User: The target is a YwgA family protein from Bacillota: MLPDHAKIMALLEDTEEVIGRKKLQKIVYIGKKLNLPFQEKYTFRMYGPYSEELTLRLEELCGLGLITECKETKAGYYQYRYELSEDGASFLEKFPLDWPAERAKPVLQSLNNQSARFLELVSTMLYFDHLPNEAVETRVAELKKSQNYRPEEFKEGWEYIESLQNQ

The starting nanobody, numbered sequentially along its chain, is: EVQLVESGGRLVRTGGSLRLSCAASGDTFSILYMGWFRQAPGKEREVVAEILPSSGRTWHADFVKGRFTISRDNAKNTVYLQMNSLKPEDTAVYYCAALVRESSGGVGLHWGQGTQVTVSS

Structure prediction before any mutation:
Amino acid sequence: MLPDHAKIMALLEDTEEVIGRKKLQKIVYIGKKLNLPFQEKYTFRMYGPYSEELTLRLEELCGLGLITECKETKAGYYQYRYELSEDGASFLEKFPLDWPAERAKPVLQSLNNQSARFLELVSTMLYFDHLPNEAVETRVAELKKSQNYRPEEFKEGWEYIESLQNQ
Amino acid sequence: EVQLVESGGRLVRTGGSLRLSCAASGDTFSILYMGWFRQAPGKEREVVAEILPSSGRTWHADFVKGRFTISRDNAKNTVYLQMNSLKPEDTAVYYCAALVRESSGGVGLHWGQGTQVTVSS
């Protein structure tokens, strides 16, 4: 239980902040597919891979005061900022966590620097990674038809996945 | 300041049973989490069992599932670890941990000093 909470806190320590509930879901999913030891179970939803376990764990972390979720008003929309709290940082210093910190940090930072659109593409491609690449692209194009992903975006997605696998 | 005191660790034979206790004392307003961890010589400290007092939700590590049970006294700041069917590989120092909301509103993780459990063949 608490080791899995600590991994999310380590993610927020490495990224400093994650802006967007959906973005955090995708970062954890992609990290998991790239063999970071996240344990949250995912199903495929309207916005791609989604974990109810991660949502519950984030609510628990906020309730414990170990992370913060800050609602921010922007021009025409709201967004949610996730950060590790000072208490969360102190917790991590005292908690024995088996975590591949040297590999995880550059992967999580890279993922956090990507757009929500690109992470939606990459996460959906990885969901179908049991298929040949061409079949993956066909399935993603069908399921995400409204996104109008271009062939160049698929190429960028494959190159990005390969770059993270070689980290 | 919150202090955690474990008790109940001793020498027992393989297949035996033991109950550990951890009492929280001090100027504690609320306990948010309690857990049992263990550390065998030359090994990293590892989680054994955990409880969230607010919901009563518990977790047990796979290597103790069905043998160990974490519980809490509803009226006290005390957590227990019932250890059944003990094996030599359960030999370790057992530590209590608690996440505490203090009067200042801050949240902190606290550790006990540990209690030794030794399981003989």

All structures and binding effects discussed here are predicted rather than measured. How does a candidate with the binder replacements E102→G and G106→S fare?

Advisor: The pair is predicted to be beneficial and is carried forward. In CDR3, G106 only grazes target D87, whereas serine adds a hydroxyl and hydrogen-bonds to it. Position 102 has no stable target contact before or after. The new bond may help, but the two effects cannot be separated.

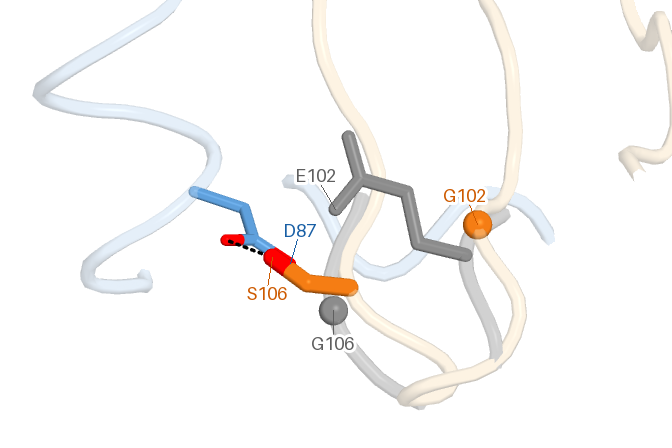
G106→S and E102→G are shown with target D87, with old side chains gray, new ones orange and target residues blue. In every panel, a dashed line is a polar contact in that particular model; the text counts only contacts that most of the models share.

User: What does P53→L in CDR2 do?

Advisor: It is predicted to be advantageous and joins the best design so far. Neither proline nor leucine here contacts the target steadily. However, binder L52 now rests against target E60 and L64, and binder R57 against target M1, while S106 loses its hydrogen bond to target D87. Removing proline's backbone constraint may let CDR2 settle more closely.

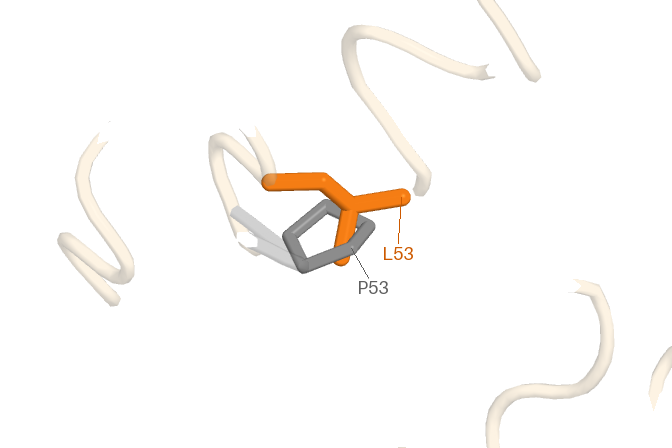
P53→L is shown, with no target residue near enough to draw.

User: What about E50→Y with L52→A?

Advisor: This candidate is predicted to be strongly deleterious and is dropped. In CDR2, E50 hydrogen-bonds to the backbone of target M1 and L2, and L52 lies against target E60 and L64. After the replacements, the binder cannot be placed reliably. Trading a carboxylate for a bulky ring while shortening the leucine plausibly disrupts both attachments.

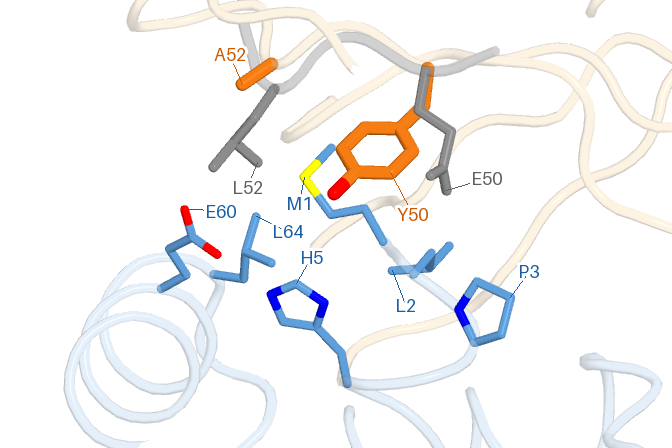
E50→Y and L52→A are overlaid on the earlier pose, with target M1, L2, P3, H5, E60 and L64.

User: And R101→W with S106→Y in CDR3?

Advisor: Together they are predicted to be highly damaging, so the best design so far stands. R101 lightly touches target G63 and L64, and S106 brushes target D87. The candidate sits differently, with W101 against target K94 and P96 and Y106 lacking a steady partner. The large rings may fit poorly in the original arrangement.

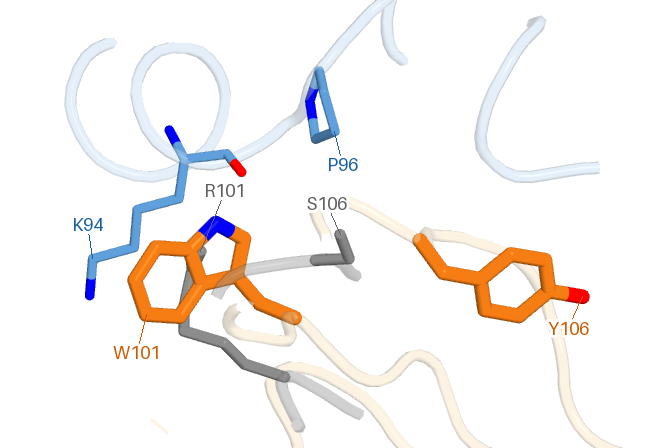
R101→W and S106→Y are shown with target K94 and P96, with the old binder overlaid on the new pose.

User: How does L32→D in CDR1 compare?

Advisor: It is predicted to be severely deleterious and is not kept. Binder L32 makes a hydrophobic contact with target L64, and with aspartate no dependable binding arrangement emerges. This single replacement suggests that a charged group, costly to strip of water, is a poor partner for that leucine.

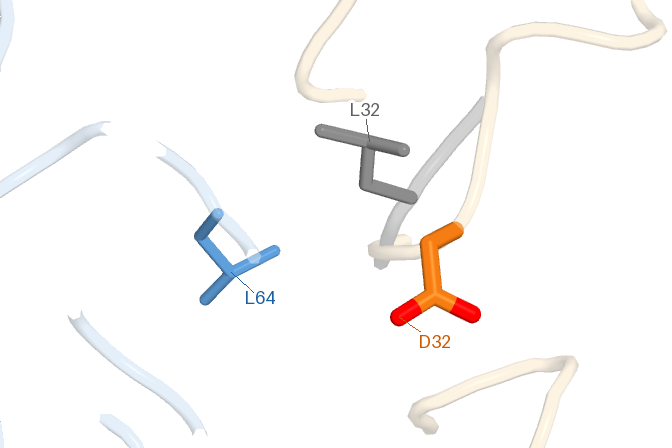
L32→D is shown beside target L64.

User: What happens with Y33→L and E50→D?

Advisor: The combination is predicted to be very damaging and is set aside. Binder Y33 lies against target L2, whereas L33 meets target M1. D50 preserves the hydrogen bonds to the backbone of both. Some contacts appear elsewhere, including binder F37 with target P96, but binder L109 leaves target K94 and F95, and W111 loses its bond to that lysine's backbone. Losing the aromatic ring may shift the binder, although neither replacement is isolated.

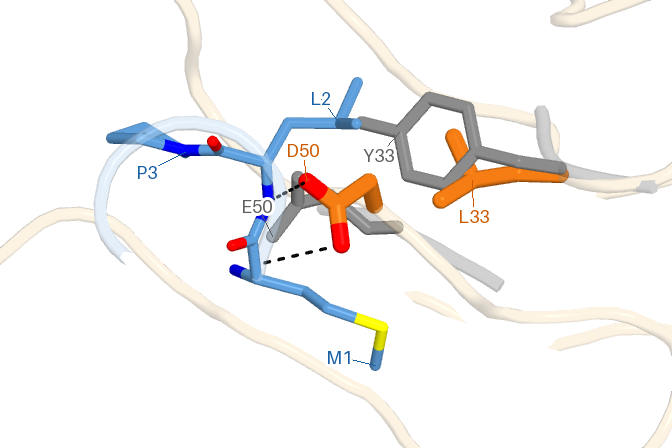
E50→D and Y33→L are shown with target M1, L2 and P3.

User: Suppose the candidate has L32→F and Y33→F?

Advisor: That is predicted to be strongly deleterious, and neither is retained. Binder L32 and Y33 contact target L64 and L2 respectively, but the candidate has no trustworthy placement. Hydrophobicity alone seems insufficient in CDR1: the leucine's shape, the tyrosine's hydroxyl or both may matter.

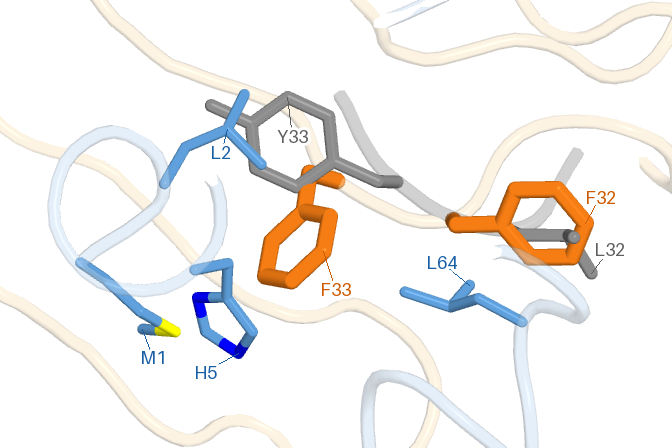
Y33→F and L32→F are shown with target M1, L2, H5 and L64.

User: What comes of R101→K with V107→W?

Advisor: These are predicted to be highly damaging, leaving the best design so far unchanged. The backbone of binder V107 hydrogen-bonds to target D87. In the candidate's altered pose, W107 instead bonds to the backbone of target K94 and leans on F95 and P96, while K101 lacks arginine's light contact with target G63 and L64. Tryptophan's bulk may draw CDR3 toward a different patch.

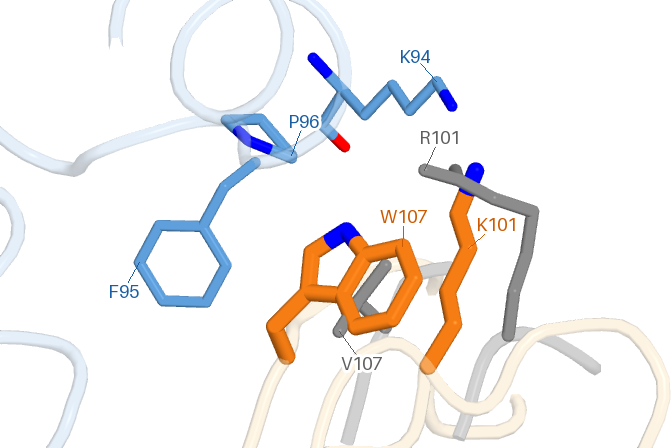
V107→W and R101→K are shown with target K94, F95 and P96, with the old binder overlaid on the new pose.

User: And I51→Y with R101→L?

Advisor: The pair is predicted to be severely deleterious and is discarded. Binder I51 skims target M1, while Y51 has no steady contact. Position 101 moves from the edge of target G63 and L64 to P96, and binder R57 loses target M1. A hydrophobic residue at 101 may displace CDR3, though the larger side chain at 51 could also contribute.

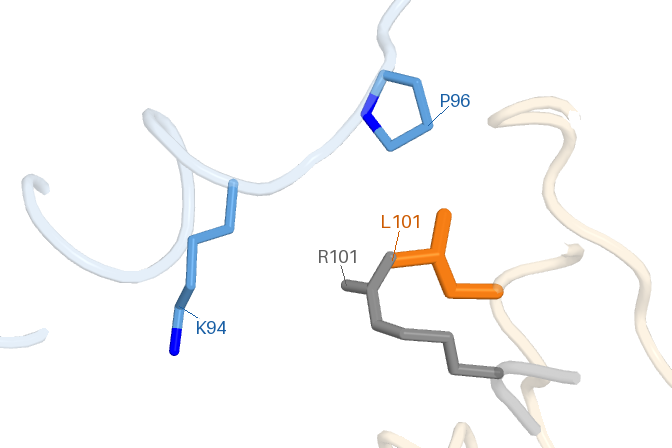
R101→L is shown with target K94 and P96, with the old binder overlaid on the new pose.

User: What does L52→N do alone?

Advisor: It is predicted to be very damaging, so leucine stays. Binder L52 fits against target E60 and L64, and with asparagine the binder's position becomes uncertain. Asparagine is roughly similar in size but polar, which suggests that this spot needs nonpolar surface.

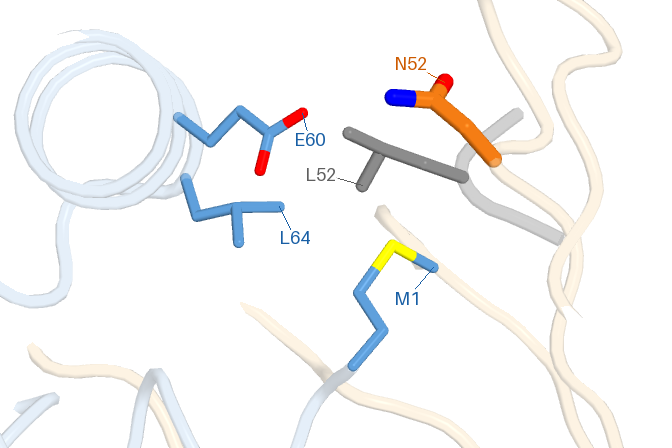
L52→N is overlaid on the earlier pose, with target M1, E60 and L64.

User: How about S30→D with E50→D?

Advisor: This candidate is predicted to be beneficial and becomes the best design so far. Position 30 in CDR1 has no stable target contact either way. D50 holds the backbone of target M1 and L2 as glutamate does, with a shorter side chain. Binder L52 gains target M1 and L99 gains target L66. Meanwhile, binder R57 leaves target M1 and nears the like-charged target R57, and W111 loses its bond to target K94.

The shorter carboxylate may seat the binder better, though D30 could contribute. Its presence here also hints that Y33→L is the trouble in the earlier pairing.

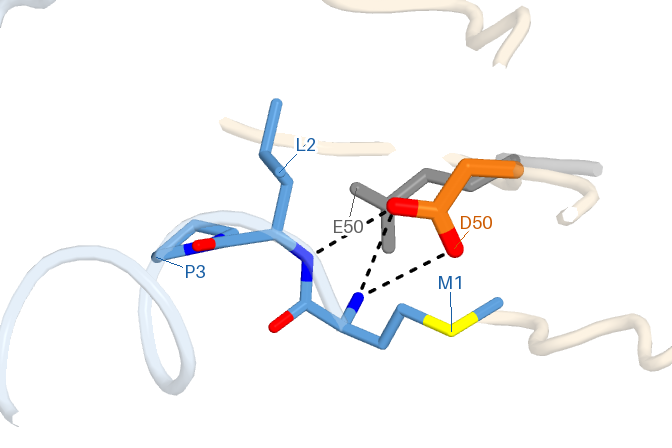
E50→D is shown with target M1, L2 and P3.

User: What is the effect of R57→F in the binder's CDR2?

Advisor: It is predicted to be deleterious and is not adopted. Binder R57 forms a salt bridge with target E60 and touches target L56, whereas phenylalanine contacts target M1. Binder L99 also loses target L66. The salt bridge seems worth more than relief from repulsion by target R57, even with binder R45 reaching target P96 and W111 regaining its bond to target K94.

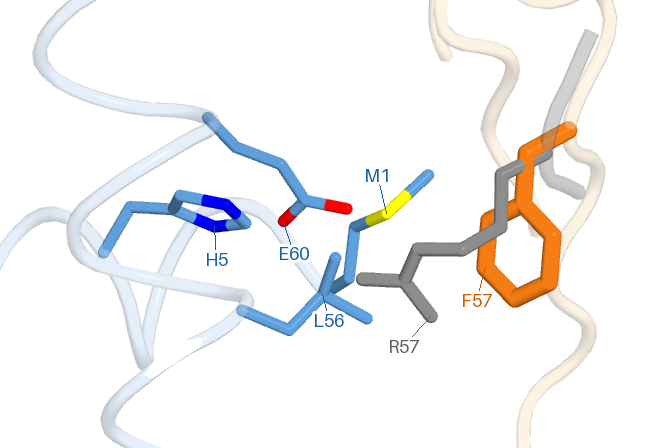
R57→F is shown with target M1, H5, L56 and E60.

User: And D50→G with R57→S?

Advisor: These are predicted to be strongly damaging and are left out. Glycine lacks the carboxylate that holds the backbone of target M1 and L2, and S57 touches target M1 instead of pairing with target E60. Both polar anchors disappear, and gains elsewhere, such as binder R101 bonding to the backbone of target G63, apparently cannot compensate.

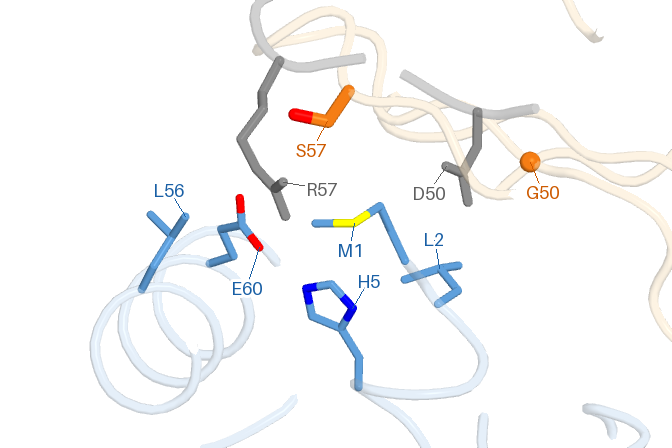
R57→S and D50→G are shown with target M1, L2, H5, L56 and E60.

User: What about D50→E with S106→G?

Advisor: Restoring these starting residues is predicted to be deleterious, so D50 and S106 remain. E50 still bonds to the backbone of target M1 and L2, and either residue at 106 only brushes target D87. Despite gains elsewhere, binder L99 loses target L66 and W111 loses target F95. This fits a preference for aspartate at 50 without isolating it.

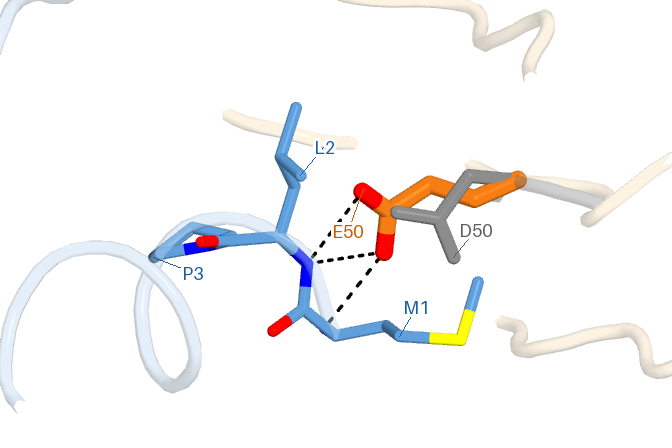
D50→E is shown with target M1, L2 and P3.

User: How do L32→Y and W59→L fare?

Advisor: They are predicted to be damaging and are not carried forward. Position 32 still meets target L64, and position 59 still meets target M1. Elsewhere, binder R45 gains target P96, while L99 loses target L66 and V107 no longer nestles against target D87. The contacts at the replaced positions do not explain the decline.

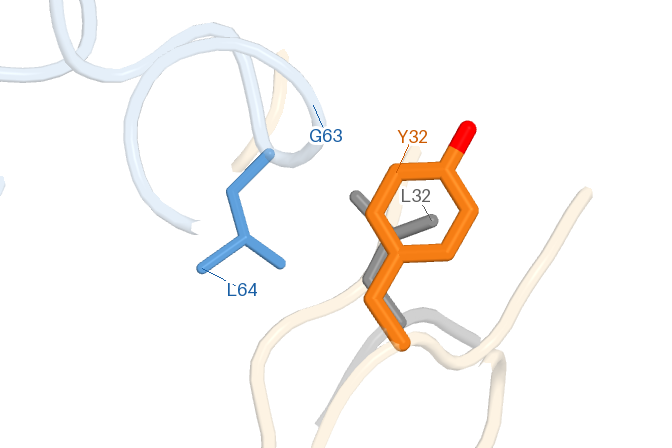
L32→Y is shown with target G63 and L64.

User: Which design is best overall?

Advisor: It carries S30→D, E50→D, P53→L, E102→G and G106→S. Together these are predicted to be highly advantageous over the start, with a confidently modelled interface. Its sequence is: EVQLVESGGRLVRTGGSLRLSCAASGDTFDILYMGWFRQAPGKEREVVADILLSSGRTWHADFVKGRFTISRDNAKNTVYLQMNSLKPEDTAVYYCAALVRGSSGSVGLHWGQGTQVTVSS

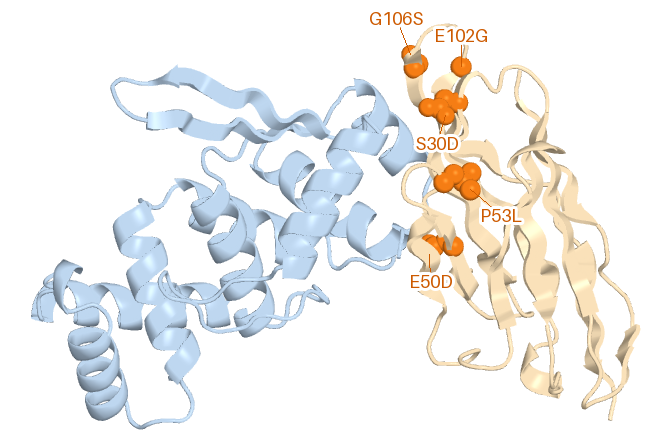
The final complex is shown with the target pale blue, the binder pale orange and side chains that differ from the start as orange spheres.

User: What does this target want from a binder?

Advisor: The predictions favor a carboxylate at binder position 50, probably aspartate, to hold the backbone of target M1 and L2. Around it, binder W59, Y33 and V47 supply aromatic or nonpolar surface for target M1, L2 and P3 respectively. They also favor leucines at 32 and 52 against target L64, and arginine at 57 to pair with target E60.

In the rest of the modelled interface, hydrophobic binder residues L99, L109, F37 and W111 cover target L64, L66, F91, F95 and P96, while the backbone of binder V107 bonds to target D87. Leucine is favored over proline at 53, apparently through its neighbors.

The predictions argue against polar replacements for binder L32 or L52, and against giving up the charged anchors at 50 and 57. Less certainly, because the evidence comes from paired replacements, they also disfavor replacing Y33 or R101 and adding bulky aromatic side chains to CDR3.